The starting design was an antibody Fv set against a largely helical face of a YlxP-like protein from the Terrabacteria group.

Target sequence: MIIGSCTIHLHIATAQSLKEKRQVLRSLIARIRNEFNVSVAEIDDQDRWQSARLGVAVVATDRVHAQRQLESVVHFIERQRPDCPLLTYEIEML

Starting design: VH: QVQLVQSGAEVKKPGASVKVSCKASGYDFTDGSINWVRQAPRQGLEWMGMINPDIGDTRYAQKFKDRVTMTRDTSTSTVYMELSSLRSEDTAVYYCARRGLEDFDNRGFEYWGQGTLVTVSS VL: DIVMTQTPLSLSVTPGQPASISCRSSESFDDDDDDAPVYWYLHKPGQPPQLLIYLASKRLSGVPDRFSGSGSGTDFTLKISRVEAEDVGVYYCMQYPNRRATFGGGTKVEIK

All structures and outcomes here were predicted by a model, and real binding may differ. Binder residues are marked HC (heavy chain) or LC (light chain) and numbered sequentially along each chain; unmarked residues belong to the target.

HC S33 and HC N52 hydrogen-bonded to E35 at the end of one target helix, while LC R99 lay along N34 to N37. HC I55 rested against F36 and Q69, HC D54 bonded to S72, HC D31 bonded to Q80, and HC F104 covered Q80 to P82. LC D32 formed a salt bridge with R26, and HC R99 sat near the likewise positive R31.

## Variant 1

The replacements were G to R at HC position 32, which had grazed E35, and R to G at HC position 99, beside R31. Predicted binding dropped sharply. No reliable pose emerged, so contacts could not explain the loss. Crowding near E35 or a loosened CDR-H3 may have contributed.

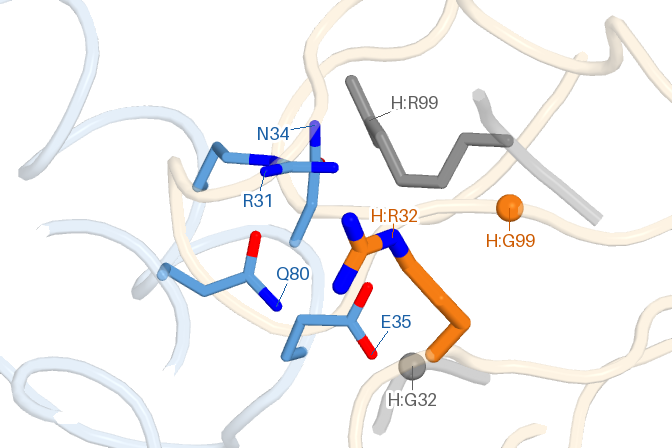
HC G32 to R and HC R99 to G are overlaid on the earlier pose, with old side chains gray, new ones orange, and target R31, N34, E35 and Q80 blue. Dashes in these pictures mark polar contacts in a single prediction; the text follows the consensus of the predictions, so the two can differ.

## Variant 2

S to Y at HC position 33 replaced a serine that held E35 through backbone and side-chain hydrogen bonds. With this change, the binder was expected to bind far worse. It could not be placed with confidence, plausibly because the ring did not fit where the small hydroxyl had.

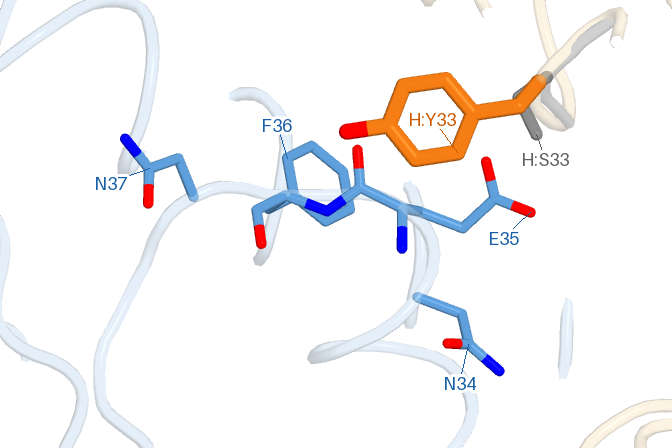
HC S33 to Y is overlaid on the earlier pose beside N34, E35, F36 and N37.

## Variant 3

D to Y at HC position 28 removed an acid at the fringe of R79. The variant was no different from the start in predicted binding. The tyrosine found no lasting contact, suggesting a peripheral position, although HC D31 gained a salt bridge with R79.

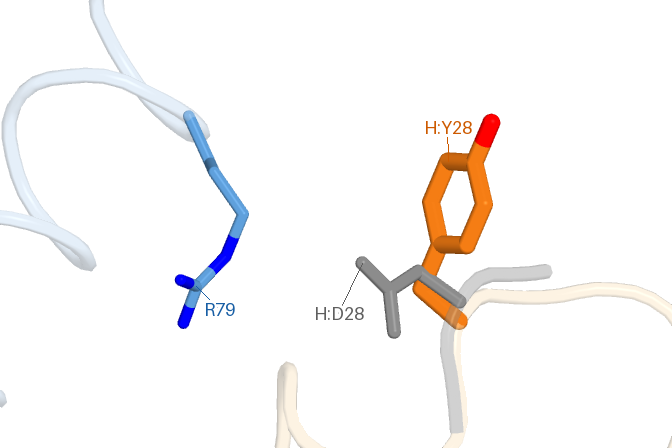
HC D28 to Y is shown with R79.

## Variant 4

D to E at HC position 105 came with Y to R at LC position 96; the old residues had only brushed R31 and N34, respectively. In the model, this binder outperformed the start, and both replacements were carried forward.

HC E105 made a backbone hydrogen bond to R31, LC R96 settled against N34, and HC T30 gained a backbone bond to R79. Both CDR3 loops seemed better seated on the helix, though neither replacement could be credited alone.

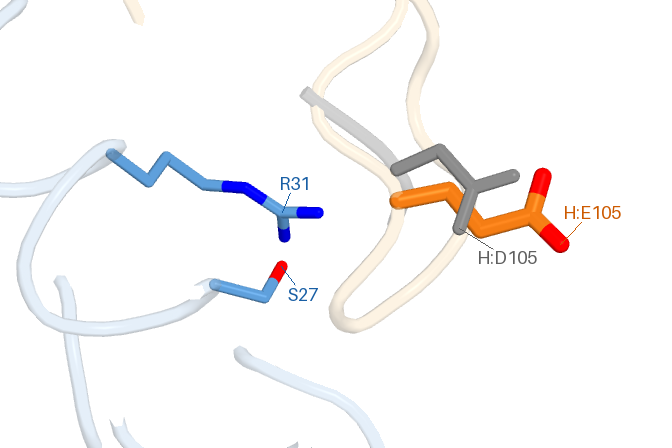
HC D105 to E is shown with S27 and R31.

## Variant 5

E to D at HC position 102 shortened an acid that skimmed R31, and R to Y at LC position 96 removed the arginine lying against N34. Computed binding held about steady, and neither was kept. HC D102 had no stable contact, while LC Y96 made a backbone hydrogen bond to N34, perhaps offsetting the lost packing.

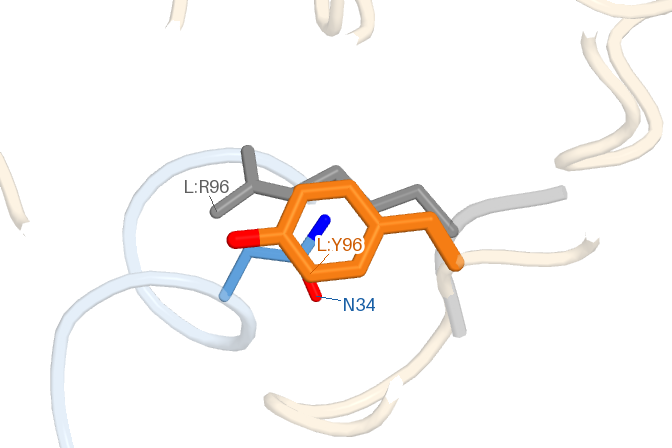
LC R96 to Y is shown with N34.

## Variant 6

T to Q at HC position 30 and E to D at HC position 105 changed residues with backbone hydrogen bonds to R79 and R31, respectively. Predicted binding fell below that of the best design so far. Both bonds gave way to glancing contacts, and either loss could have been responsible.

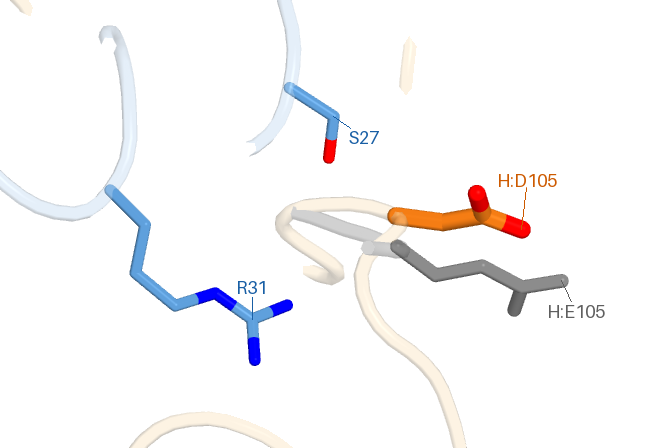
HC E105 to D is shown with S27 and R31.

## Variant 7

D to N at HC position 103 neutralized an acid loosely touching R31, Q80 and R81. Alongside it, N to S at LC position 98 shortened a residue that brushed R33 and N34. The modelled binder performed like the best design so far, which was retained.

HC N103 stayed loosely engaged, and LC S98 bonded to the backbone of R33. Bonds from HC T30 and HC N106 were lost, so gains and losses may have cancelled.

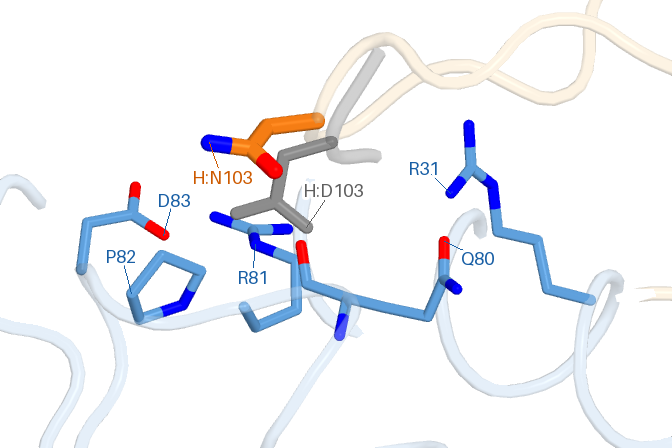
HC D103 to N is shown with R31 and Q80 through D83.

## Variant 8

T to M at HC position 30 was paired with F to K at HC position 104. The threonine had a backbone bond to R79; the phenylalanine had one to S27 and nestled against V24, L28 and C84. Predicted binding stayed roughly level, and neither was kept.

HC M30 only grazed R79, and HC K104 kept the backbone bond without the hydrophobic packing. New hydrogen bonds elsewhere, to Q80 and S27, may have compensated.

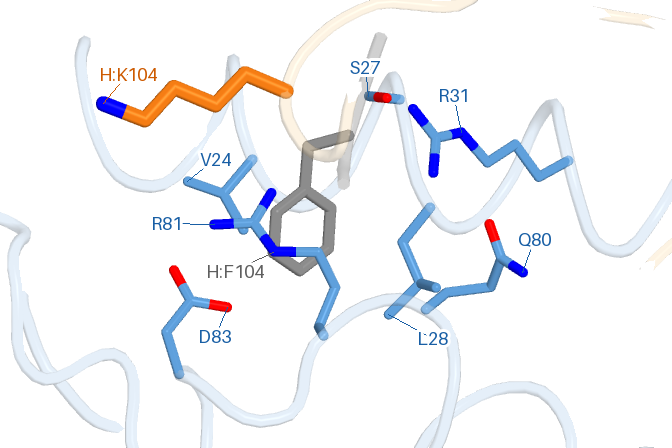
HC F104 to K is shown with target residues including V24, S27, L28 and R31.

## Variant 9

S to D at HC position 33 replaced the serine bonded to E35. With this replacement, the binder was expected to bind much worse, and no dependable pose was found. Repulsion from E35 was a likely factor, though the tyrosine result suggested that size mattered too.

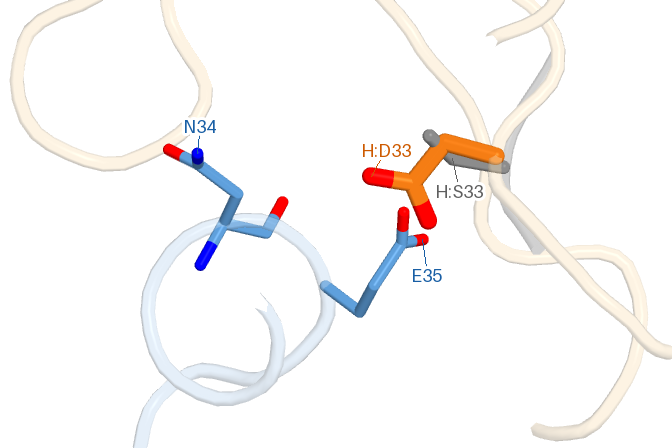
HC S33 to D is overlaid on the earlier pose beside N34 and E35.

## Variant 10

G to V at HC position 32, at the edge of E35, accompanied E to D at HC position 105, which had a backbone bond to R31. The variant was a weaker predicted binder than the best design so far.

HC V32 still only skimmed E35, HC D105 lost the R31 bond, and LC R99 lost its backbone bond to N34. Both returns to aspartate had now fared worse, hinting that the longer glutamate positioned the loop better, though neither was tested alone.

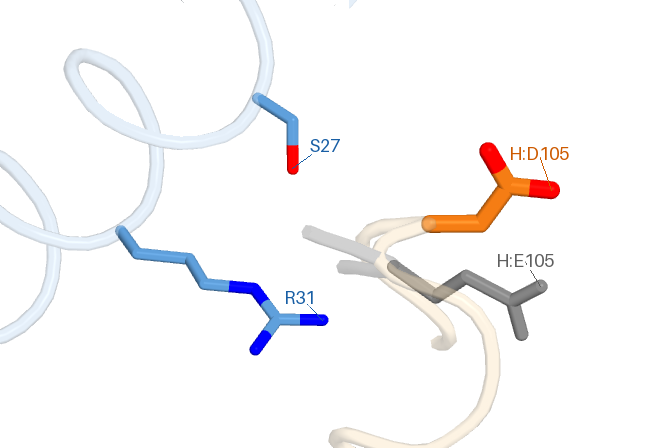
HC E105 to D is shown beside S27 and R31.

## Variant 11

R to E at HC position 107 reversed the charge of a CDR-H3 residue with no consistent target contact. The binder was computed to outperform the best design so far by a wide margin, and the replacement was carried forward.

HC E107 lay against R31, formed a salt bridge with it and hydrogen-bonded to N34. HC F104 and HC N106 traded their bonds to S27 for backbone bonds to R31. An acid suited this arginine-rich helix and apparently gathered the loop around R31.

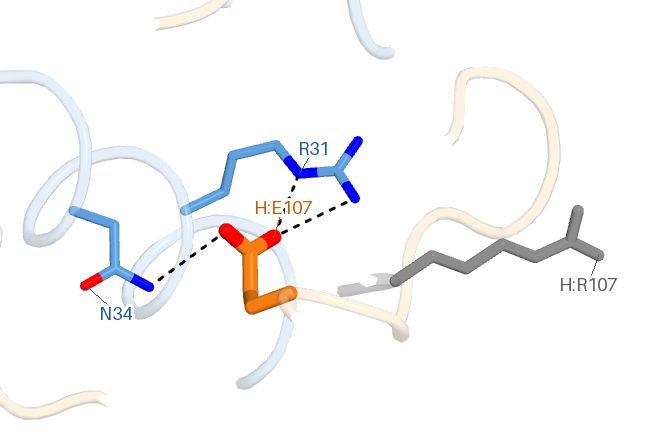
HC R107 to E is shown with R31 and N34.

## Variant 12

N to F at HC position 106 put a ring on a residue with a backbone bond to R31. Predicted binding weakened. That bond survived, but HC E107 lost its hydrogen bond to N34, and LC D34 lost its packing and salt bridge with R26. The added bulk probably disturbed neighbouring contacts while offering none of its own.

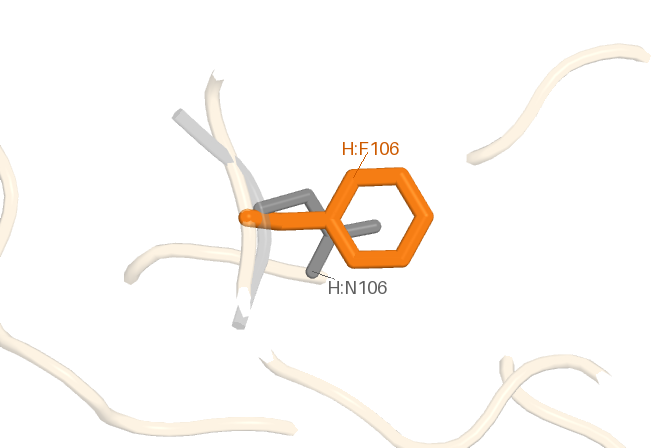
HC N106 to F is shown with no target residue near enough to draw.

## Variant 13

D to N at HC position 54 altered the hydrogen-bond partner of S72, while D to L at LC position 31 removed an acid with no regular contact. Modelled binding dropped steeply.

HC N54 scarcely reached S72, and LC L31 remained unengaged. HC R99 lost a salt bridge with E35, and HC D103 and HC F104 lost backbone bonds to R31. Removing negative charge may have shifted the binder on this basic surface, but the two effects could not be separated.

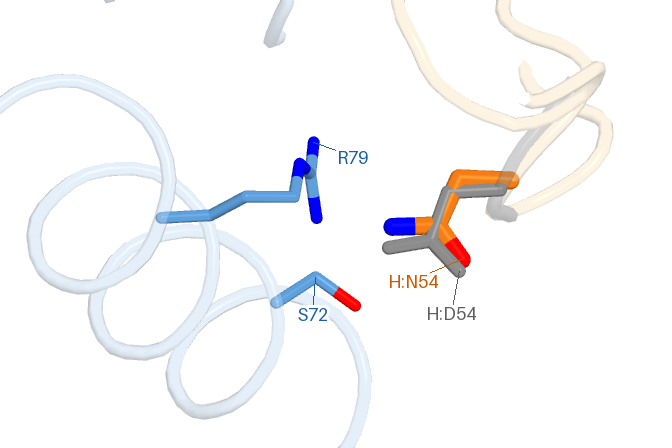
HC D54 to N is shown with S72 and R79.

## Variant 14

E to D at HC position 102, by now without a steady contact, was combined with P to V at LC position 97, which lightly touched N34. With these changes, the binder was expected to bind better, and both were carried forward. The contacts were essentially unchanged and did not explain the gain.

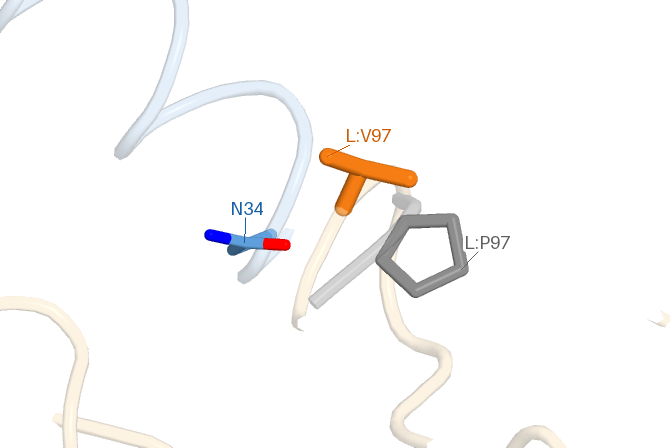
LC P97 to V is shown with N34.

## Variant 15

F to S at HC position 104 changed a residue that covered Q80 and R81 and had a backbone bond to R31. R to L at LC position 99 replaced the arginine stretched along N34 to N37. This variant was a far weaker predicted binder than the best design so far.

HC S104 lost the packing and bonded to S27 instead, and HC I55 left Q69. LC L99 kept its contacts and added a backbone bond with R33. The missing ring was an uncertain explanation, since lysine had been tolerated there in an earlier loop arrangement.

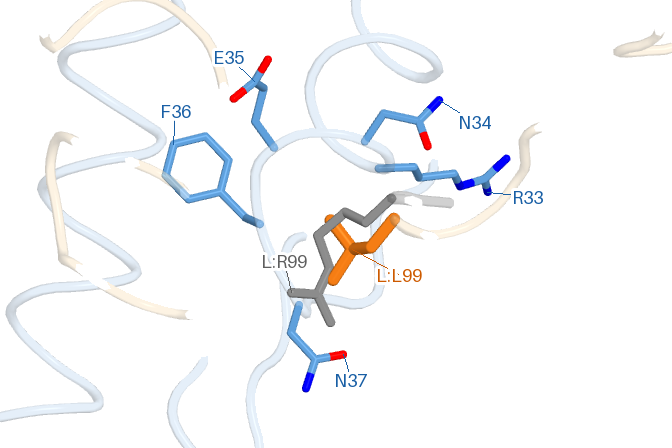
LC R99 to L is shown with R33 through N37.

## Variant 16

R to K at LC position 96 kept the charge of the residue resting on N34. In the prediction, the binder underperformed the best design so far. LC K96 hydrogen-bonded to N34, while HC E107 lost its own bond there and merely leaned on it. Lysine may have competed for N34, and it lacked the flat surface shared by arginine and the previously tolerated tyrosine.

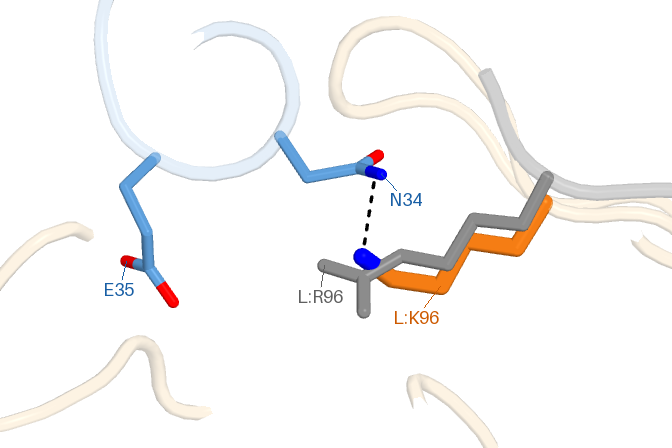
LC R96 to K is shown with N34 and E35.

## Variant 17

S to N at HC position 33 and R to Q at LC position 96 changed the partners of E35 and N34, respectively. Computed binding weakened greatly. HC N33 bonded to the backbone of N34 instead of to E35, LC Q96 hardly reached N34, and HC D103 and HC N106 lost their bonds to R31. This fitted a need for serine at HC position 33, although the glutamine could have contributed.

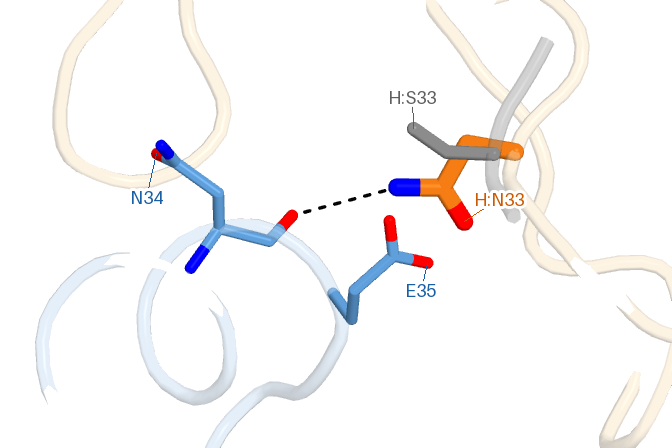
HC S33 to N is shown with N34 and E35.

## The resulting design

Variant 14 was the best overall, with far better predicted binding than the start. It carried HC D102, HC E105, HC E107, LC R96 and LC V97.

Final design: VH: QVQLVQSGAEVKKPGASVKVSCKASGYDFTDGSINWVRQAPRQGLEWMGMINPDIGDTRYAQKFKDRVTMTRDTSTSTVYMELSSLRSEDTAVYYCARRGLDDFENEGFEYWGQGTLVTVSS VL: DIVMTQTPLSLSVTPGQPASISCRSSESFDDDDDDAPVYWYLHKPGQPPQLLIYLASKRLSGVPDRFSGSGSGTDFTLKISRVEAEDVGVYYCMQRVNRRATFGGGTKVEIK

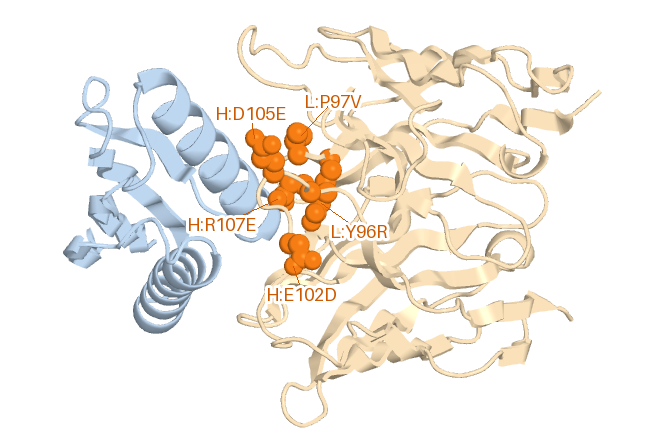
The whole final complex is shown with the target pale blue, the binder pale orange and side chains that differ from the start as orange spheres.

The predictions favored a binder built around R31, N34 and E35. The clearest preferences were glutamate at HC position 107, pairing with R31, and a small serine at HC position 33, bonding to E35. Asparagine was preferred to phenylalanine at HC position 106, and arginine to lysine at LC position 96. Paired replacements gave less certain support for glutamate at HC position 105, aspartate at HC position 54 facing S72, and keeping HC F104 and LC R99 in the final arrangement.

The models disfavored bulk or negative charge at HC position 33, arginine at HC position 107, and changes that loosened the CDR-H3 backbone's hold on R31.